Mutations in a minibinder directed at a short chain dehydrogenase

The starting design was a 69-residue minibinder that lay with its first strand alongside a strand of the target, a short chain dehydrogenase from the Terrabacteria group, and its first helix against a target helix. All structures and effects on binding described here came from computational prediction, not from experiment.

Target sequence: MKNFTDLTGRKAIVTGGTRGLGYGMAEGLMEAGAEVVIVGSSEKAEAVADEFTKKGFLCHGVIANLADAKDRARGFEEAVEKLGNPLDILVNAAGVQRRHPSEEISNGRLSVCH

Starting design: DEEEYEEAVIYLRIEDDEEVLELMKKFFEKSRESAEKEGFDEDDIDFSFDFDPDSPVVEFVIRFKRRKQ

Structure prediction before any mutation:
């Protein structure tokens, strides 16, 4: 029986990784052996990363104001620097206040509502 | 008109199909756990992905749906 994903050597960035869906996904990546940077807008990003590191996971925290494009870019560069390139996985799980009702994906050739 | 919801968008650069499939299972499990903890119906998890068979890149989009009161 194989129930493990082996992501040893894979590198990931998780935005919104301090709570909710993002936290769960960051945890799952690290359970599989990935090295993860958690990006958030507060010191919680570093606190959560420290907690994971104490459990023996490969985790880092980066503080960035994700609503500001320049600070978001700076934060992303810092995150990549901590991981040492290349990036394999990006999870964007920060809270979202909008939904576009036409977002659909299909197999094969079908019309896309956008 | 826009509705509030939680979403995670996952971009992968992984060539191994078995590794991708196992990761998808893991993410689905974690998404379901988060939905249960926050009071979402786990059937409201919309899961989709897109890929080019000539490309090693697979994109996942996972959405919870939660309406603000």
């Amino acid at each position: 029986m194989k129930n493990f994903t082996d992501l040893t050597g894979r590198k990931a960035i998780v935005t919104g990784g301090t709570r909710g869906l993002g936290y769960g996904m960051a945890e799952g990546l690290m359970e599989a052996g990935a090295e993860v940077v958690i990006v958030g807008s507060s010191e919680k990003a570093e606190a959560v990363a420290d907690e994971f590191t104490k459990k023996g996971f490969l985790c880092h925290g980066v503080i960035a104001n994700l609503a500001d494009a320049k600070d978001r870019a700076r934060g992303f560069e810092e995150a990549v620097e901590k991981l040492g390139n290349p990036l394999d996985i990006l999870v964007n799980a920060a809270g979202v206040q909008r939904r576009h009702p036409s977002e659909e994906i299909s197999n094969g050739r079908l019309s896309v509502c956008h | 008109d826009e509705e509030e919801y939680e979403e995670a968008v996952i971009y992968l650069r992984i060539e191994d199909d078995e590794e991708v499939l196992e990761l998808m299972k893991k993410f689905f499990e974690k998404s379901r756990e988060s939905a249960e903890k926050e009071g979402f119906d786990e059937d409201d998890i919309d899961f989709s992905f897109d890929f080019d068979p000539d490309s090693p890149v697979v994109e996942f989009v996972i959405r919870f749906k939660r309406r603000k009161q």

Binder V9, Y11 and R13 formed backbone hydrogen bonds with target N92, L90 and D88. Binder A8, I10, L12, F27 and F64 covered a hydrophobic patch comprising target L21, M25, L29, I89, V91 and A93. Around it, salt bridges joined binder E6 and E38 to target R19, binder E19 to target R10, binder K26 to target E31, and binder K30 to target E27 and E31. Each mutant was made from, and compared with, the incumbent, meaning the best design so far.

The first mutant, E6→M with E22→R, was predicted to improve binding. Binder position 6 exchanged its salt bridge for contact with target G20 and L21, a plausible fit for nonpolar methionine, while helix position 22 moved from target T5 to F4. Binder E7 also gained a backbone hydrogen bond to target A94 and a salt bridge to target R99. Neither mutation could be credited alone, and both were carried forward.

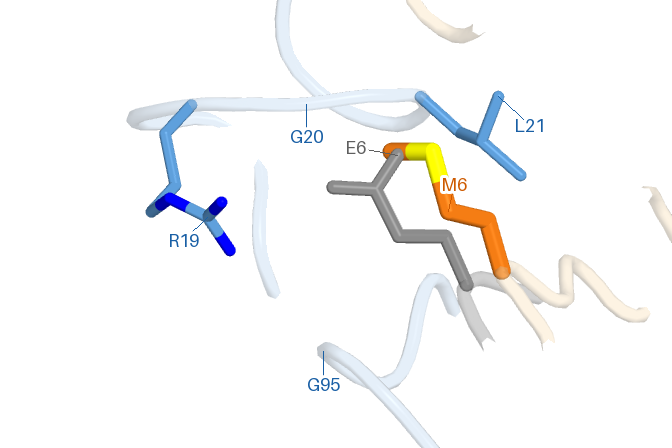
Binder E6→M near target R19, G20 and L21, with the old side chain gray, the new one orange and target residues blue. Here and below, any dashes link polar atoms that lie close in one sampled model; the description keeps to bonds found in a majority of the models.

E3→Y with D16→P was expected to give a much weaker binder. Binder position 3 lost its backbone hydrogen bond to target R99, and binder E19 lost its hold on target L7 and R10. Loop position 16 had no lasting target contact in either form, but proline may have distorted the approach to the binder's helix.

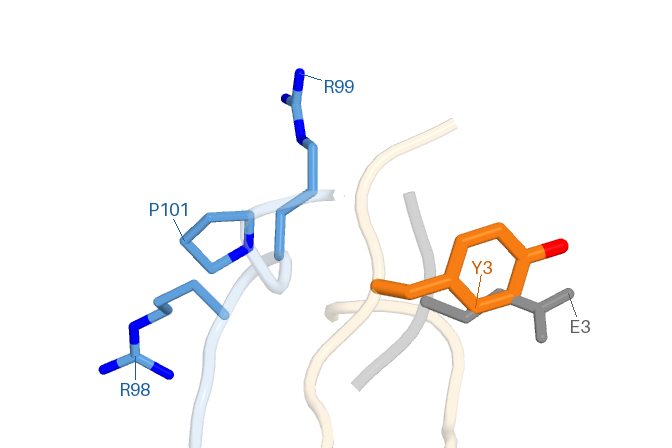
Binder E3→Y near target R98, R99 and P101.

Combining M6→Q and F27→L was predicted to impair binding. Glutamine still met target L21 but no longer G20, and leucine retained the phenylalanine's partners, target M25 and L29. Binder L23 and S34 lost contact with target I89 and L21, respectively, suggesting a looser fit over the hydrophobic patch.

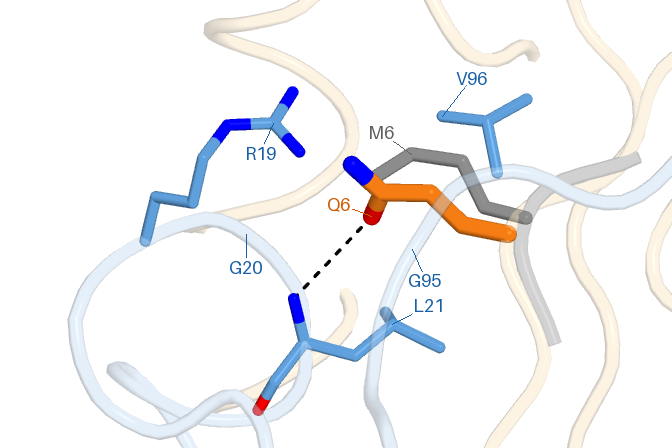
Binder M6→Q near target G20, L21 and V96.

The mutant bearing Y5→H and I62→M was expected to be a weaker binder. Histidine kept a hydrogen bond to target Q97 but lost the tyrosine's contact with target R99, while methionine in the third strand reached target M25. The binder shifted, and its E3 and E4 lost interactions with target V96, R98 and R99, which may have outweighed the new contact.

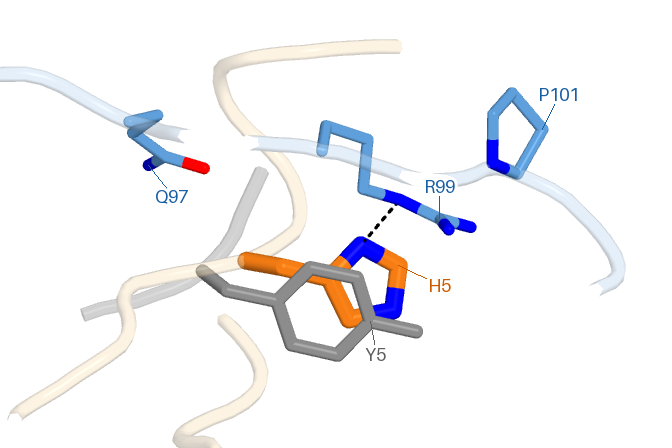
Binder Y5→H near target Q97, R99 and P101.

A8→Y with Y11→F was predicted to impair binding severely, and the mutant could not be placed reliably on the target. Binder A8 had nestled among target L21, M25 and A93, where a tyrosine probably lacked room. Removing the hydroxyl from binder Y11, beside target L90, seemed milder, although the two effects were not separated.

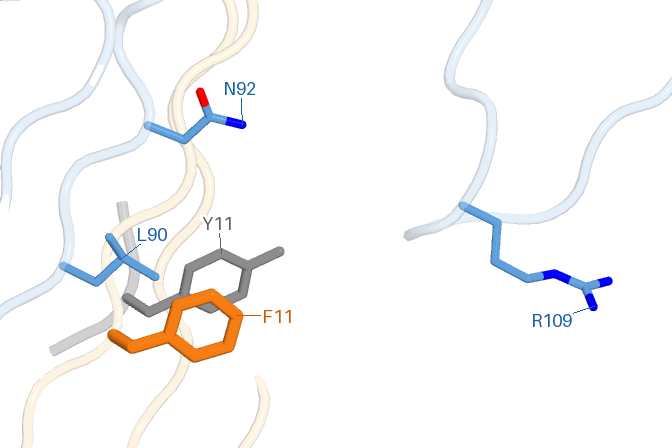
Binder Y11→F near target L90, N92 and R109.

Predicted binding was essentially unchanged by E19→K with F27→L, and the incumbent stayed. The charge reversal removed contacts with target L7 and R10, while leucine again met target M25 and L29. New contacts, including binder S31 with target M25, may have compensated. The tolerance of leucine here pointed to M6→Q as the likelier liability in the earlier pairing.

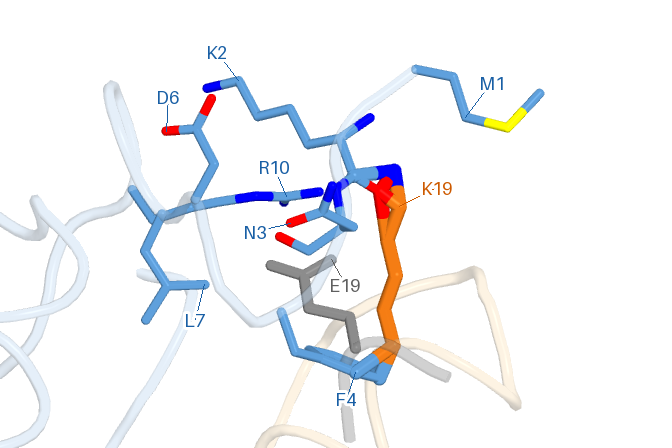
Binder E19→K near target D6, L7 and R10.

A weaker binder was expected from V9→N with K26→Y. Binder position 9 kept its backbone bond to target N92, though asparagine generally suits strands less well than valine. Tyrosine hydrogen-bonded to the backbone of target G28 but gave up the salt bridge to target E31, so either mutation could have contributed.

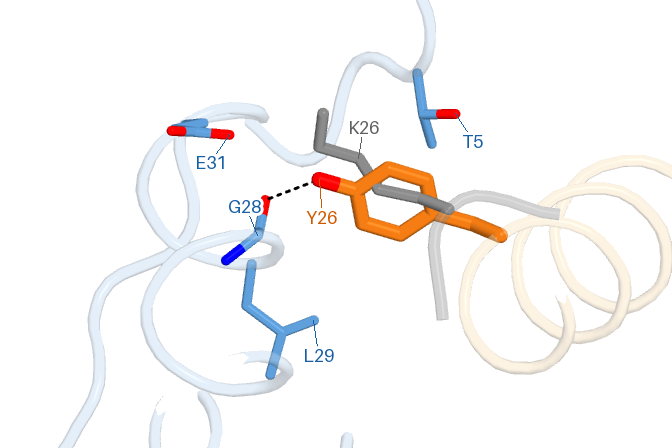
Binder K26→Y near target G28, L29 and E31.

S34→A with K68→V was expected to make a stronger binder. Helix position 34 lost a hydrogen bond to the backbone of target G20 but stayed against target G20 and L21. Alanine favors helices and may have suited this tight, nonpolar site better. Loop position 68 made no persistent target contact before or after, though an indirect effect could not be excluded. Both mutations entered the incumbent.

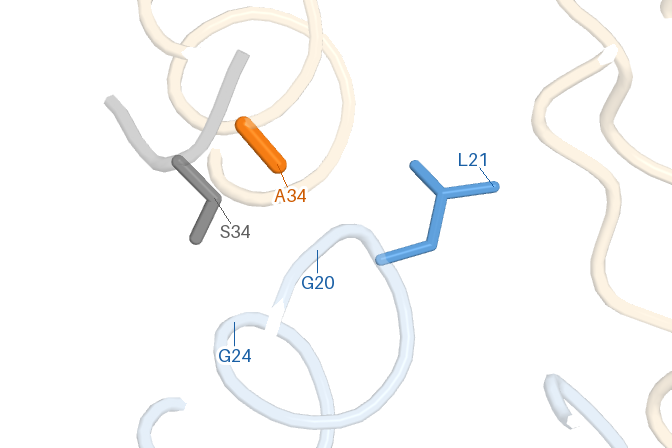
Binder S34→A near target G20, L21 and G24.

E3→Y with E19→Q left predicted binding about the same and was not retained. Tyrosine made a backbone hydrogen bond to target R99. Glutamine stayed against target L7 and replaced the salt bridge with hydrogen bonds to target R10 and the D6 backbone. A negative charge at binder position 19 thus appeared dispensable, and D16→P became the stronger suspect in the earlier E3→Y mutant.

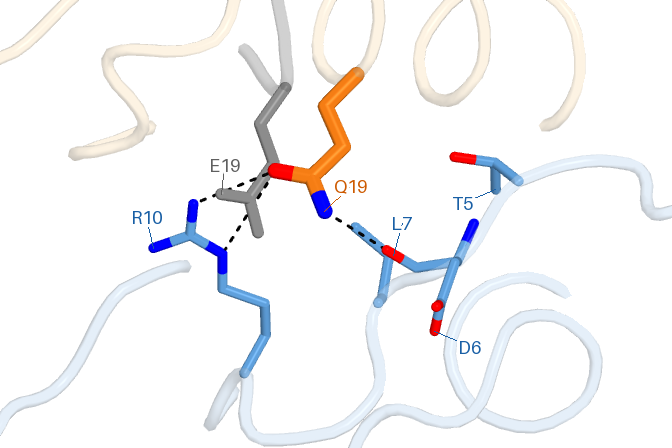
Binder E19→Q near target D6, L7 and R10.

Together, K26→Q and F27→W were predicted to impair binding greatly. Glutamine bonded to the backbone of target G28 but lost the salt bridge to target E31. Tryptophan kept target M25 and L29 and reached target I89 and V91, yet binder A8 and L23 lost contact with target L21 and I89, respectively. The larger ring may have gained its contacts by displacing its neighbors.

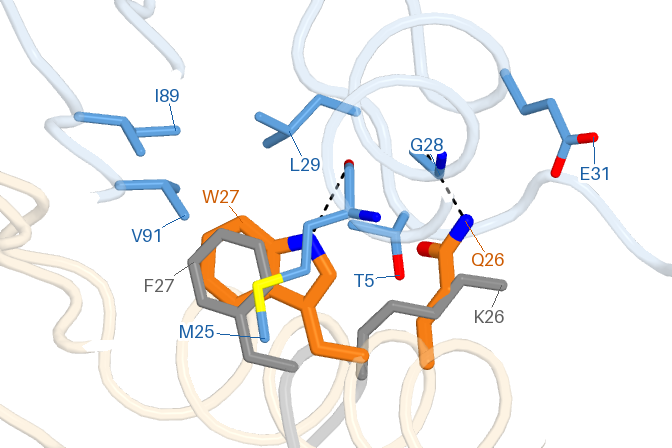
Binder F27→W and K26→Q near target M25, G28, L29, E31, I89 and V91.

The mutant with R22→W and F64→Y was expected to bind about as well as the incumbent, which was kept. Tryptophan traded a salt bridge with target D6 for contacts with target T5, L7 and A32, and tyrosine preserved the aromatic contact with target L21. Binder K26 lost its bridge to target E31, so gains and losses may have cancelled.

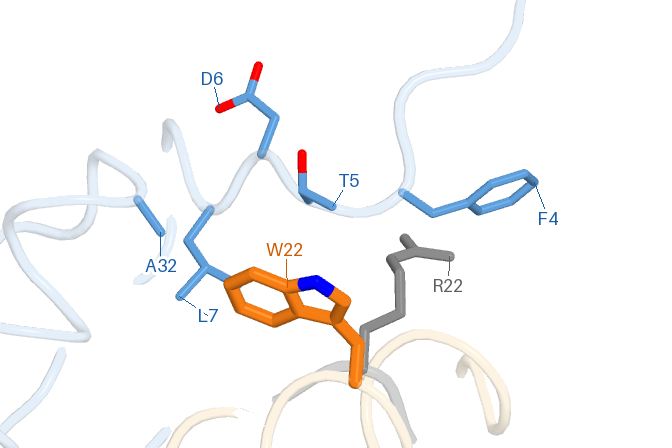
Binder R22→W near target T5, D6, L7 and A32.

K30→A with E38→T was expected to yield a far weaker binder, for which no dependable binding arrangement emerged. Binder K30 had lain across target G24 and G28 while pairing with target E27 and E31, and binder E38 had paired with target R19. Removing both charges probably deprived the binder's helix of important anchors.

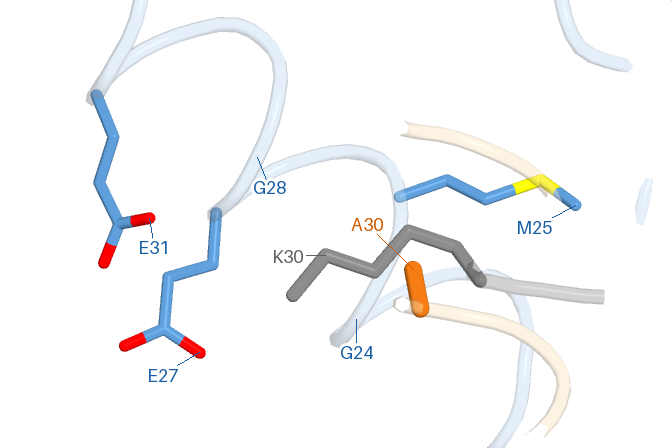
Binder K30→A near target G24, E27, G28 and E31.

Introducing E2→K and Y5→Q was predicted to impair binding. Binder position 2 lost contact with target R99, perhaps through repulsion between positive charges. Position 5 only grazed the target loop around V96 with either side chain, so its contacts explained little.

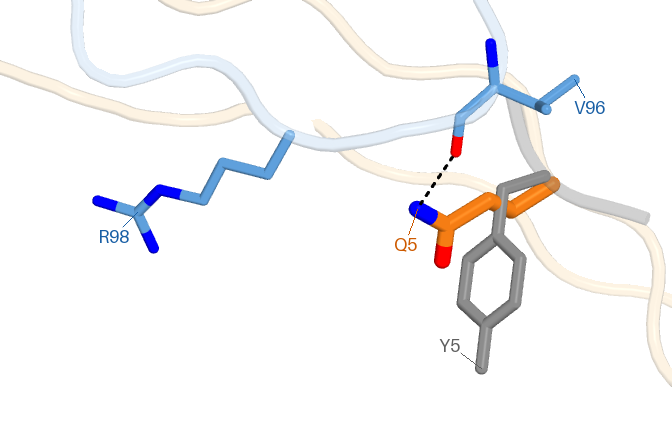
Binder Y5→Q near target V96 and R98, with the old binder superimposed on the new pose.

K30→N with D44→L was predicted to impair binding sharply. The shorter, neutral asparagine bonded to the backbone of target G24 but lost target G28 and the bridges to target E27 and E31. Binder loop position 44 had no stable target contact in either form, making the loss of lysine the likelier cause.

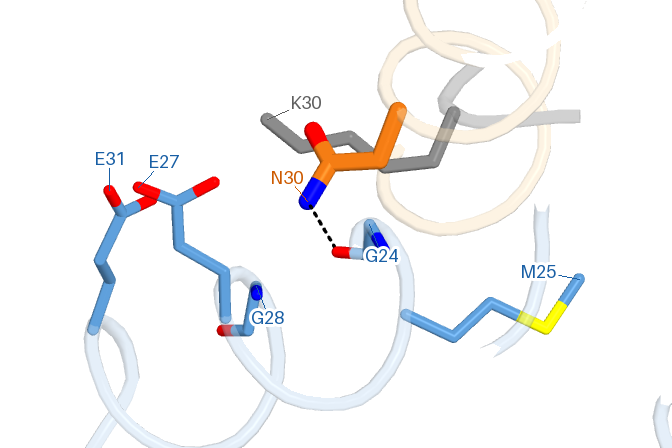
Binder K30→N near target G24, E27, G28 and E31.

A much weaker binder was expected from Y5→H with L23→K, and its position on the target was uncertain. Binder Y5 had made only glancing contacts in the incumbent, whereas binder L23 had rested on target I89. Placing a charge at that hydrophobic site was plausibly the larger cost.

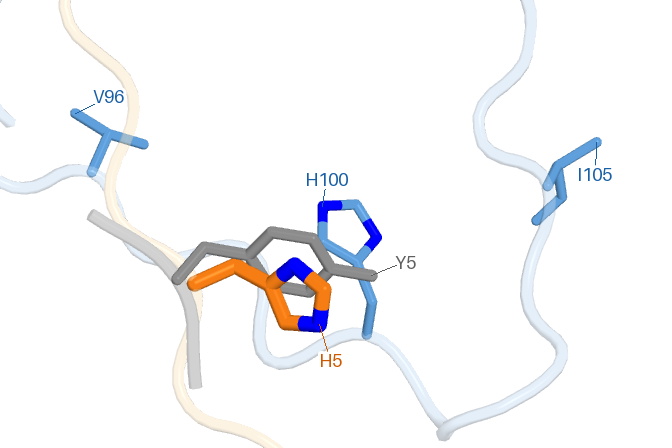
Binder Y5→H near target V96, H100 and I105.

M6→K with L12→V was predicted to impair binding greatly, leaving no well-defined complex. Binder M6 had touched target L21 and V96, and binder L12 had touched target I89. Lysine may have been repelled by nearby target R19, and valine may have been too short to replace the leucine.

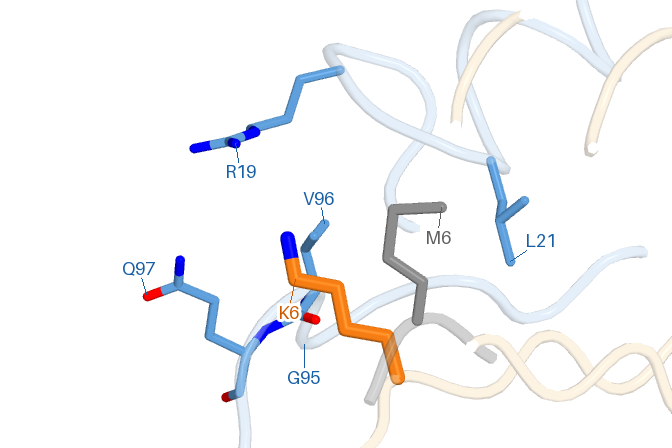
Binder M6→K near target R19, L21 and V96, with the mutant superimposed on the incumbent's pose.

The mutant carrying F27→V and S31→E was expected to be a far weaker binder and could not be positioned with confidence. Binder F27 had covered target M25 and L29, and binder S31 had lightly brushed target L21 and M25. Valine may have underfilled the first site, while glutamate probably brought an unwelcome charge to the second.

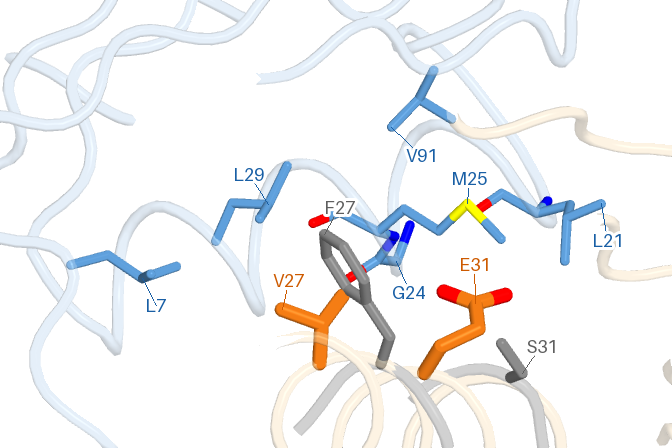
Binder S31→E and F27→V near target L21, M25, L29 and V91.

The best design overall carried E6→M, E22→R, S34→A and K68→V. It was expected to be a much stronger binder than the starting design, and its interface was predicted with confidence.

Final design: DEEEYMEAVIYLRIEDDEEVLRLMKKFFEKSREAAEKEGFDEDDIDFSFDFDPDSPVVEFVIRFKRRVQ

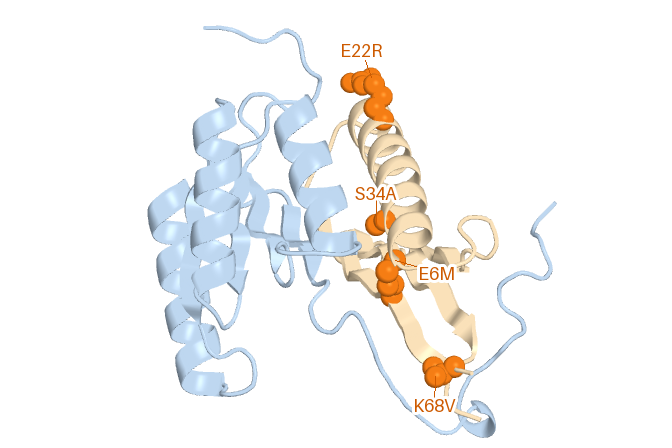
The final complex, with the target pale blue, the binder pale orange and side chains that differ from the start shown as orange spheres.

The predictions favored a binder whose positions 9, 11 and 13 paired through the backbone with target N92, L90 and D88, with well-sized nonpolar side chains covering the adjacent patch. On the binder, this meant methionine at 6, alanine at 8 and 34, isoleucine at 10, leucine at 12 and 23, phenylalanine or possibly leucine at 27, and an aromatic ring at 64. At the rim, they favored binder lysines at 26 and especially 30, facing the acidic side of the target helix, and glutamate at 38 opposite target R19. Binder positions 19 and 22 appeared more permissive. Because mutations came in pairs, these individual preferences remained inferences. The predictions argued against charges within the hydrophobic patch, bulk at binder position 8, tryptophan or valine at 27, proline at 16, and loss of the lysine that reached target E27 and E31.